# Reading a Minibinder Interface on a DUF1993 Protein

The starting design is a 78-residue minibinder that sits against a DUF1993 domain-containing protein from Sphingomonadales. All structures and binding outcomes here come from computation, not measurement.

Target sequence: MTIGLSKILKGSTAQAFRGLTTVLTKAKATAEAAGTAEEAYLSARLFPDMSDLKWQVQMITEFAVRGAARMTGTAQDDLPNLPMEGETFDALIQRIAECAEKVAAADDAVIDANADMKITMPVGPGQTMELDGETYVLSFFLPNLYFHVTTAYNLLRMQGVAIGKREYMGM

Starting binder sequence: GTALVKVYVNKVGKDHFQVKLVAYEKGEKIAEISRVIPKADVEDVVLEYARQMRILFPDKELVFEKVPSKDYKLKAKL

Predicted structure:
């Protein structure tokens, strides 16, 4: 008996989104207690050529929805675009909830049947990569999901939000 | 080439400030970084962010401009 890719994709996304919601909720409470403008927290970056916290949340959520779509057979050109709207912690938290619903709605049986499906995606200017569905989930989706969630966590922690691994894990 | 780095220190809470550096070349933004920090950390963070801009652009002449703020007088030498 083997675990289906739908459980891996959906389980990882659900856990990551719980953690992200937890740290953003604590960030909101921190900003309220200190009387600090929320937009200022959202503009933080780890280094001057890296994207800010708002973009990290946009990327995490869009990436998860696109990953579910790819695993149900949606072609690269038909993948949803989910531009970030709003400049508050509540807007980010609402986006996470909306994207969680989209990921949860993807058909498990279709995802599980697509382990050998070829996925072609861009990796640079004029360059593409082919992965099968299993490799896509394990070696592209999971690493990218956690890369951006960890970056968002670090951006909040370095600004003094009182969070640790428990909150990152969504515990 | 030459890049202009604008340095902002803006009060964003009772005891908290946003330090923001924005680099421009020929009028176009080419990099930016910011962080919300307590007042006590402002000078150190400005110096660290200036260092990071120099690391990012080792072949450019960087000209730092301290943007005036009513809430904080920046002392760091850039």
């Amino acid at each position: 008996m083997t675990i289906g890719l739908s459980k891996i994709l959906k389980g990882s996304t659900a856990q990551a989104f719980r953690g992200l919601t937890t740290v953003l909720t604590k960030a909101k409470a921190t900003a309220e207690a200190a009387g600090t403008a929320e937009e200022a927290y959202l503009s933080a970056r780890l280094f001057p050529d890296m994207s800010d916290l708002k973009w990290q949340v946009q990327m995490i959520t869009e990436f998860a929805v696109r990953g579910a779509a790819r695993m149900t057979g949606t072609a690269q050109d038909d993948l949803p675009n989910l531009p970030m709207e709003g400049e508050t912690f509540d807007a980010l938290i609402q986006r996470i909830a909306e994207c969680a619903e989209k990921v949860a709605a993807a058909d498990d049986a279709v995802i599980d049947a697509n382990a050998d499906m070829k996925i072609t995606m861009p990796v640079g200017p004029g360059q593409t990569m082919e992965l099968d569905g299993e490799t896509y989930v394990l070696s592209f989706f999971l690493p990218n999901l956690y890369f951006h969630v960890t970056t968002a966590y670090n951006l909040l922690r370095m600004q003094g939000v009182a969070i640790g691994k428990r909150e990152y894990m969504g515990m | 080439g030459t890049a202009l780095v604008k340095v902002y220190v803006n009060k964003v809470g009772k005891d908290h400030f946003q330090v923001k550096l924005v680099a421009y070349e020929k009028g176009e933004k080419i990099a930016e970084i910011s962080r919300v920090i307590p007042k006590a950390d402002v000078e150190d963070v400005v110096l660290e962010y200036a260092r990071q801009m120099r690391i990012l652009f080792p072949d450019k002449e960087l000209v730092f401009e301290k943007v005036p703020s009513k809430d904080y007088k920046l002392k760091a030498k850039l």

The binder's third strand runs along a target loop, where binder Glu32 and Ser34 hydrogen-bond to the backbone and Glu32 forms a salt bridge with target Arg45. Further along, binder Arg35 lies against target Met158 and Gln159, while Val36 meets Ala40, Tyr41 and Gln159. Binder Ile33 and the helix residues Gln52, Met53, Ile55 and Leu56 gather around target Phe47 and Pro48.

Each step makes substitutions in the template, the best design so far, and is compared with it.

## Step 1

Does N10D+M53F make this binder stickier to the target?

Prediction: No, about equally sticky. Binder position 10 has no lasting target contact as Asn or Asp. In the helix, Phe53 rests on target Pro48 as Met53 does, so either nonpolar side chain seems to serve. The starting design remains the template.

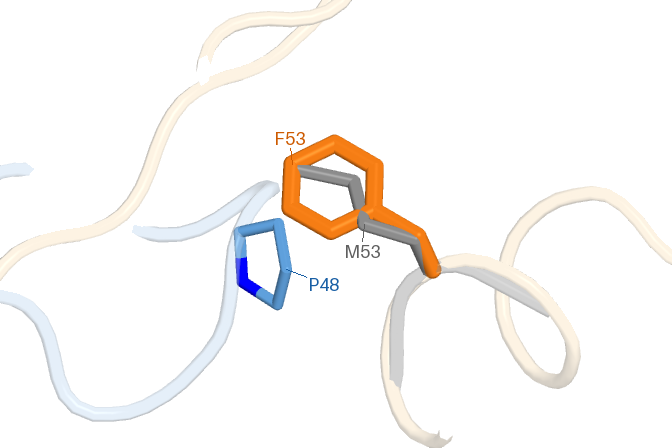
M53F beside target Pro48, with the old side chain gray, the new one orange and target residues blue. In every panel, a dashed line is a polar contact in that particular model; some don't hold up in repeat predictions, and the text doesn't count them.

## Step 2

Q18S+Y49H+Q52V+L56M: keep or toss, binding-wise?

Prediction: Toss; binding worsens sharply, and the variant cannot be placed reliably. In the template, binder Gln18 meets target Ala40, Tyr49 grazes Arg45 and Met158, and Gln52 and Leu56 flank Pro48. Valine is short and favors strands over helices, so it may suit position 52 poorly, though any of the substitutions could contribute.

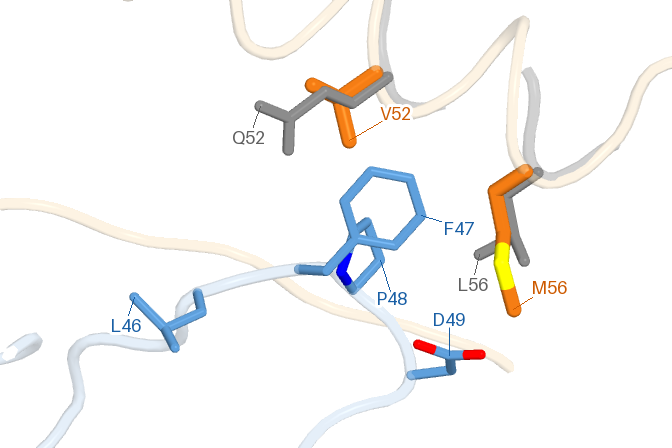
Q52V and L56M near target Phe47, Pro48 and Asp49.

## Step 3

What is the verdict on V12A+V36I: a help, a hindrance, or neither for binding?

Prediction: A hindrance, with no dependable binding position. Binder Val12, on the first strand, contacts target Thr36 and Ala40, and Val36 fits against Ala40, Tyr41 and Gln159. Alanine may leave a gap while isoleucine crowds its neighbors. Both valines stay.

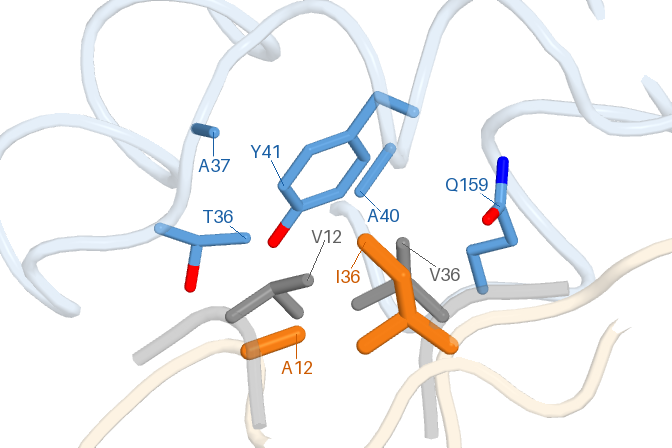
V36I and V12A with target Thr36, Ala40, Tyr41 and Gln159.

## Step 4

Is E32K+V36A+Y49F+M53Y harmful or helpful to the complex?

Prediction: Very harmful, leaving the binding arrangement uncertain, so the template stands. Lys32 puts a positive charge where the binder's glutamate pairs with target Arg45, and Ala36 offers less surface to Ala40 and Tyr41. Both are plausible costs, inseparable from those of the aromatic substitutions in the helix.

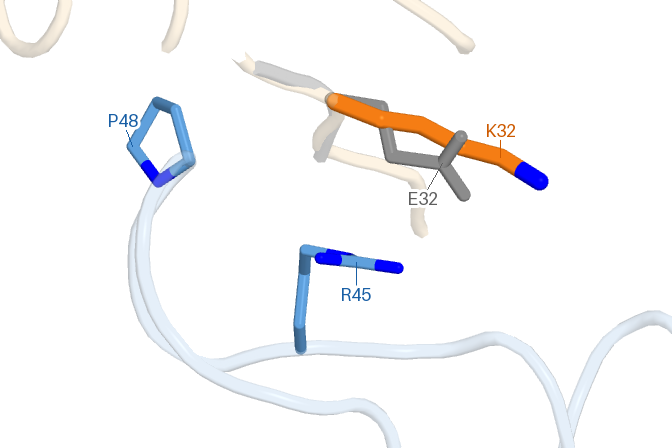
E32K beside target Arg45 and Pro48.

## Step 5

With A31V+E32F+Q52L+L56M, is binding tightened or loosened?

Prediction: Greatly loosened, by the look of it, and no trustworthy complex emerges. Binder Ala31, Gln52 and Leu56 all border target Pro48, so that snug patch is reshaped from several sides. Phe32 also cannot form the salt bridge to target Arg45. The added hydrophobic surface apparently does not compensate, and the set is dropped.

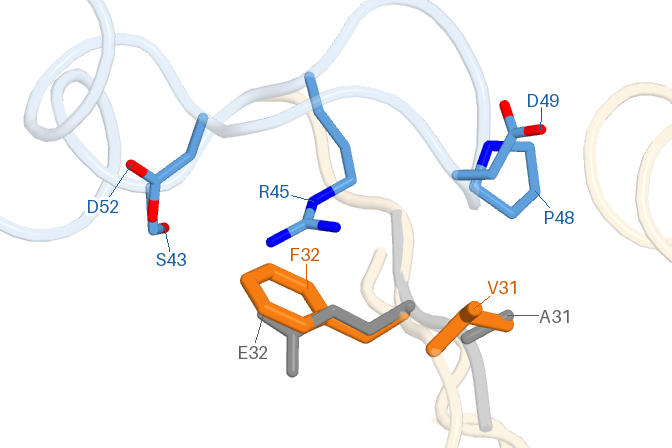
E32F and A31V near target Arg45, Pro48 and Asp49.

## Step 6

Does E32V+R35Y make the binder stickier?

Prediction: No, far less sticky, with no clear placement on the target. Val32 removes the binder's charged partner for target Arg45. Tyr35 puts a rigid ring where a flexible arginine lies along target Met158 and Gln159, which may fit poorly. The template is unchanged.

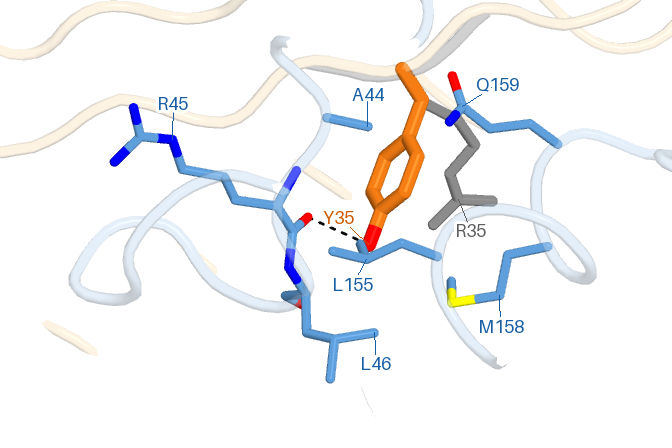
R35Y near target Arg45, Met158 and Gln159.

## Step 7

G13D+I33M+R35N+L56Q: keep or toss?

Prediction: Toss; binding is much worse and its geometry unresolved. Binder Gly13 skims target Ala34 through Thr36, possibly leaving little room for aspartate. Met33 reshapes the side chain facing Arg45, Phe47 and Pro48, Asn35 has less reach toward Met158, and Gln56 brings polarity beside Pro48. No single cause stands out.

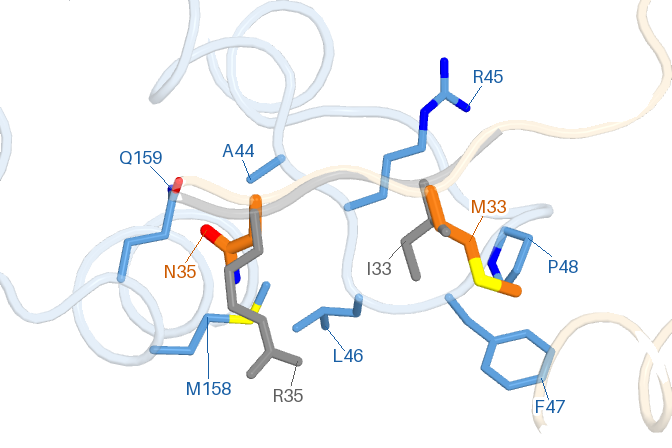
I33M and R35N, overlaid on the template's pose, near target Arg45, Phe47, Pro48, Met158 and Gln159.

## Step 8

Is H16V+K39R+Q52M+M53F a help, a hindrance, or neither for binding?

Prediction: A help, and this variant becomes the template. Binder Met52 and Phe53 preserve the contacts around target Phe47 and Pro48. Val16, like the histidine, only brushes Ala34 and Thr36, and position 39 stays clear of the target. Binder Val12 trades its backbone bond with target Ala37 for one to Thr36 and leaves Ala40, while Ala31 eases off Pro48.

Methionine plausibly suits the nonpolar patch better than glutamine, and M53F brings no evident gain in step 1, but nothing isolates Met52.

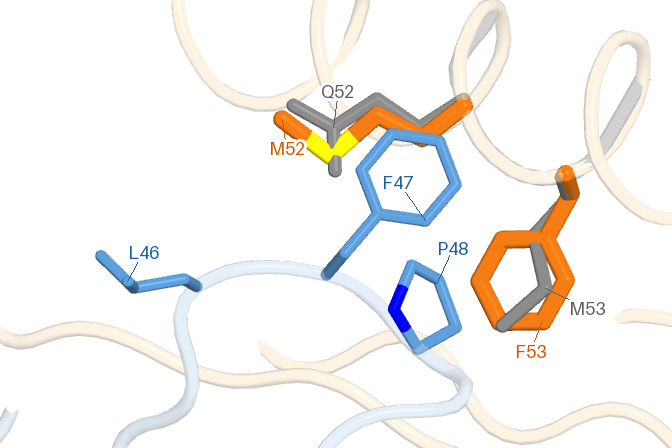
Q52M and M53F beside target Leu46, Phe47 and Pro48.

## Step 9

Is V16Q+A31S+F57L+E61K harmful or helpful to the complex?

Prediction: Neither; roughly neutral. Binder Gln16 now touches target Ala34 and hydrogen-bonds to Thr36 and Tyr41, Ser31 bonds to the Pro48 backbone, and Gln18 to Ser43. Val12 loses its bond to Thr36, and positions 57 and 61 remain off the interface. New polar bonds may merely replace bonds to water. The step 8 template stays.

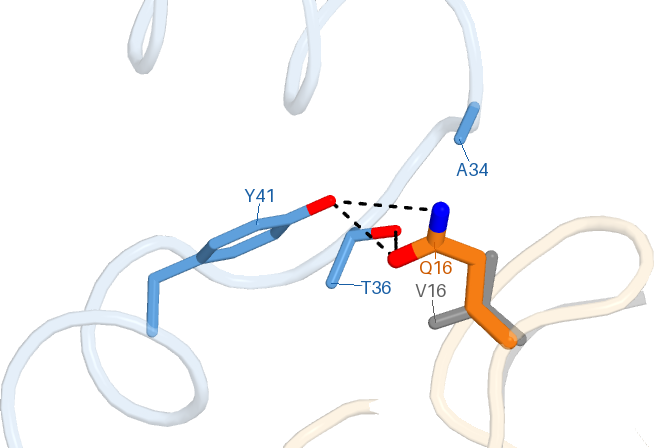
V16Q with target Ala34, Thr36 and Tyr41.

## Step 10

With V12M+I33V+S34Q+M52H, is binding tightened or loosened?

Prediction: Loosened a great deal, with no reliable model of the complex. The binder's small Ser34 bonds to target Ser43 at close range, where glutamine may be too long. Val33 and His52 offer less hydrophobic cover for Phe47 and Pro48, and Met12 adds length beside Thr36. None is carried forward.

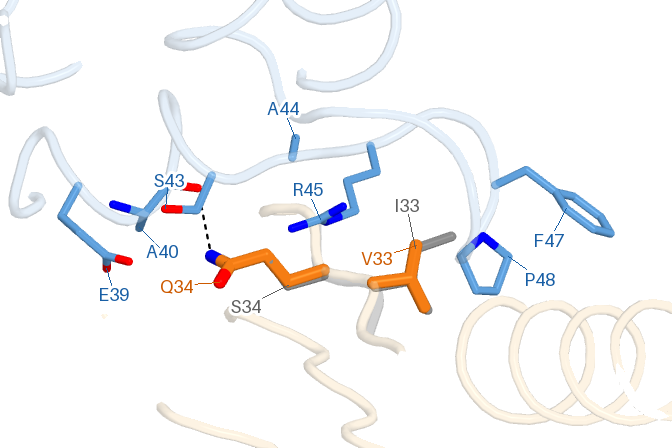
I33V and S34Q near target Ser43, Arg45, Phe47 and Pro48.

## Step 11

Does V12H+Q18M+R35V+I55Y make the binder stickier?

Prediction: No, much less sticky, and where it sits is unclear. Binder Val35 probably cannot span target Met158 and Gln159 as arginine does. His12 and Tyr55 introduce rings against target Thr36 and Phe47, respectively, while Met18 replaces a marginal contact. The template holds.

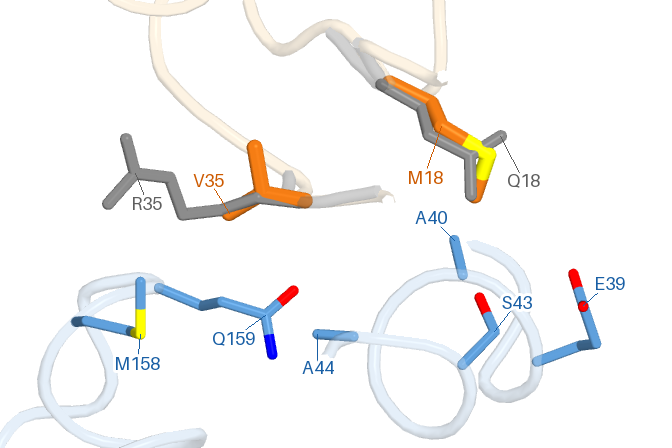
R35V and Q18M, superimposed on the template's pose, near target Ala40, Ser43, Met158 and Gln159.

## Step 12

I37A+V63R: keep or toss, binding-wise?

Prediction: Keep; binding improves greatly, making this the new template. Neither binder position, on the third and fourth strands, holds a target contact before or after. Yet binder Ser34 gains a backbone-to-backbone bond with target Arg45, and Arg35 bonds to the Met158 backbone, while Val12 loses its bond to Thr36. The substitutions may let the third strand settle better, but the contacts do not show how, or which one matters.

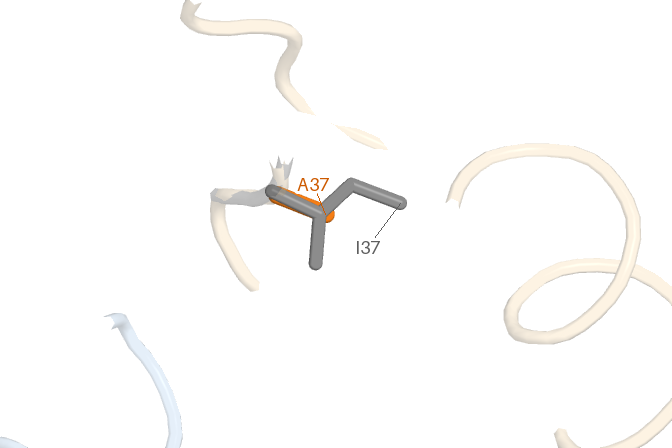
I37A, with no target residue close enough to be drawn.

## Step 13

What is the verdict on R35E+L56I for binding: help, hindrance, or neither?

Prediction: A large hindrance, with no convincing placement, so both are discarded. Binder Glu35 cannot donate arginine's hydrogen bond to the target Met158 backbone. Ile56 branches closer to the helix backbone than leucine, which may spoil the fit against target Pro48 and Asp49.

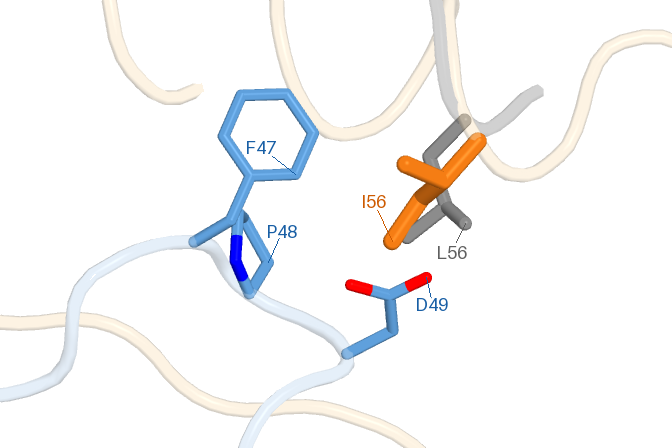
L56I beside target Phe47, Pro48 and Asp49.

## Step 14

Is K14E+V16S+S34T+F53N harmful or helpful to the complex?

Prediction: Very harmful. Binder Thr34 keeps the backbone bond with target Arg45 but only rests against Ser43, losing serine's hydrogen bonds there. Glu14 loses the backbone bond with Ala34, Asn53 hardly reaches Pro48, and Val36 leaves Gln159. A new bond from Ser16 to target Thr36 and added contacts at Ala40 and Pro48 apparently cannot offset this. The template stays.

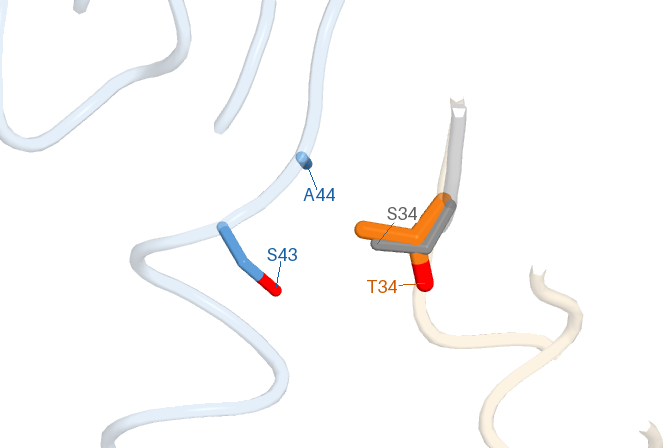
S34T beside target Ser43 and Ala44.

## Step 15

With V16A+L56M, is binding tightened or loosened?

Prediction: Loosened, by the look of it, so neither is kept. Binder Met56 retains leucine's contacts with target Pro48 and Asp49, and Ala16 gives up only a faint touch on Ala34. Val12 and Lys14 even gain contacts. These changes do not explain the decline, though leucine's shape may simply fit better.

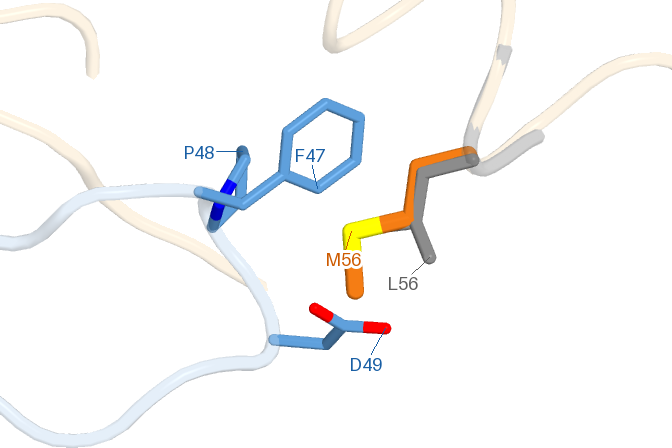
L56M next to target Phe47, Pro48 and Asp49.

## Step 16

Does Q18N+E32K+M52Q+L56E make the binder stickier?

Prediction: No, far less sticky. Binder Lys32 keeps a backbone bond to target Arg45 but forfeits the salt bridge, and Glu56 brings a negative charge close to target Asp49, a likely repulsion. Ser34 also loses bonds to Ser43 and Arg45. Gln52 still meets Phe47 and Pro48, and Asn18 remains peripheral. The set is rejected.

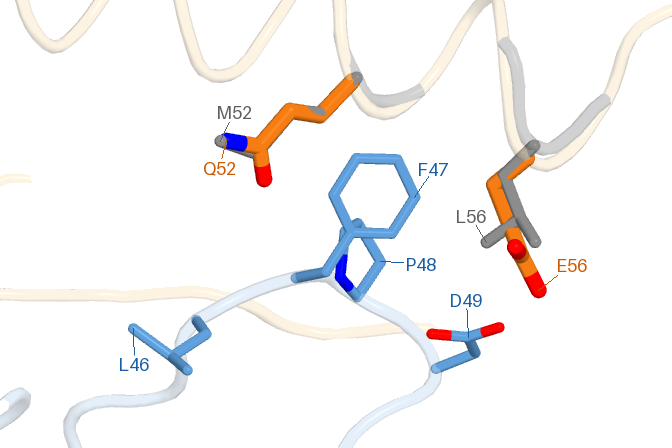
M52Q and L56E near target Phe47, Pro48 and Asp49.

## Step 17

E32V+M52Q: keep or toss?

Prediction: Toss; binding worsens. Binder Val32 preserves the backbone bond to target Arg45 without the salt bridge. Gln52 touches Phe47 and Pro48 as methionine does, but with a polar tip. Lost charge pairing, poorer nonpolar cover or both could be responsible.

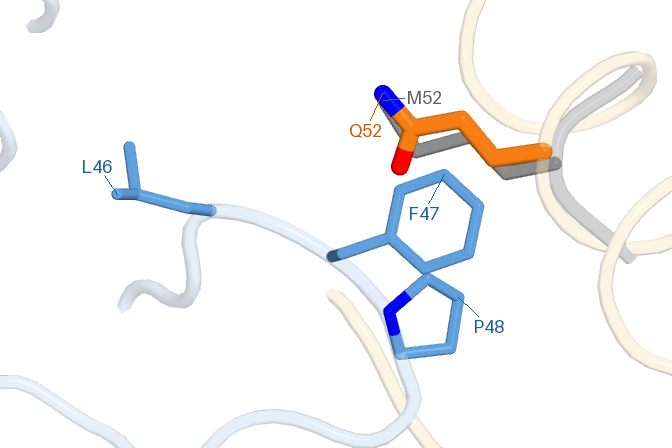
M52Q beside target Leu46, Phe47 and Pro48.

## Step 18

Is R35M+L56F a help, a hindrance, or neither for binding?

Prediction: A large hindrance, and the template is retained. Binder Met35 still lies on target Met158 and Gln159 but loses the hydrogen bond. Phe56 reaches Phe47 as well as Pro48 and Asp49, yet Met52 leaves Pro48 and Ser34 loses bonds to Ser43 and Arg45. The larger ring may push its neighbors out of place.

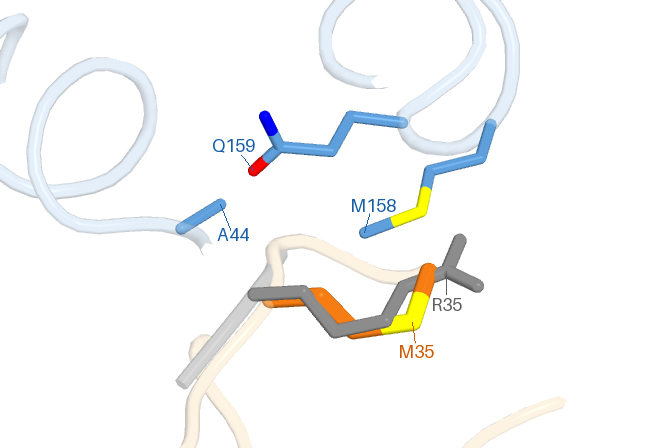
R35M with target Ala44, Met158 and Gln159.

## What this target wants from a binder

The best design comes from step 12 and carries H16V+I37A+K39R+Q52M+M53F+V63R. It is predicted to bind far better than the start, with a confidently modelled interface.

Final binder sequence: GTALVKVYVNKVGKDVFQVKLVAYEKGEKIAEISRVAPRADVEDVVLEYARMFRILFPDKELRFEKVPSKDYKLKAKL

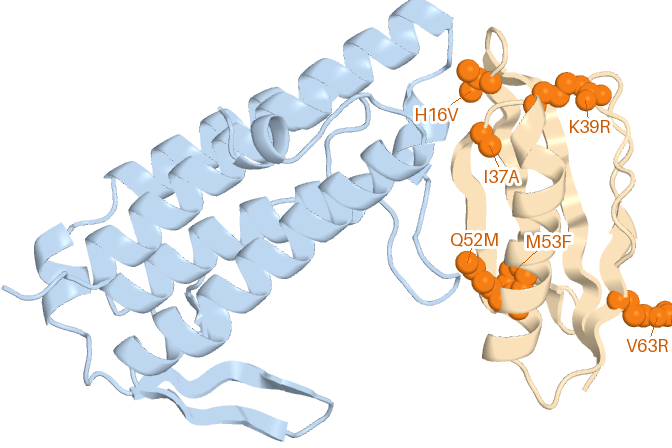
The whole final complex, with the target pale blue, the binder pale orange and side chains that differ from the start as orange spheres.

Because every step combines substitutions, preferences at single positions are inferences. Along the binder's third strand, the predictions favor acidic Glu32 opposite target Arg45, hydrophobic Ile33 against Phe47 and Pro48, small polar Ser34 at Ser43, long, hydrogen-donating Arg35 at Met158, and compact Val36 against Ala40, Tyr41 and Gln159. Binder Val12 and the Lys14 backbone hold the edge near target Thr36 and Ala34.

In the helix, the predictions favor nonpolar cover for target Phe47 and Pro48: Met52, Phe or Met at 53, Ile55 and Leu56. Positions away from the interface also deserve attention, given the predicted gain with Ala37 and Arg63 together.

The models argue against losing the acid at binder position 32, placing one near target Asp49, or replacing Arg35, Ser34 or Leu56, even with similar residues. Extra hydrogen bonds at the rim bring no predicted advantage here.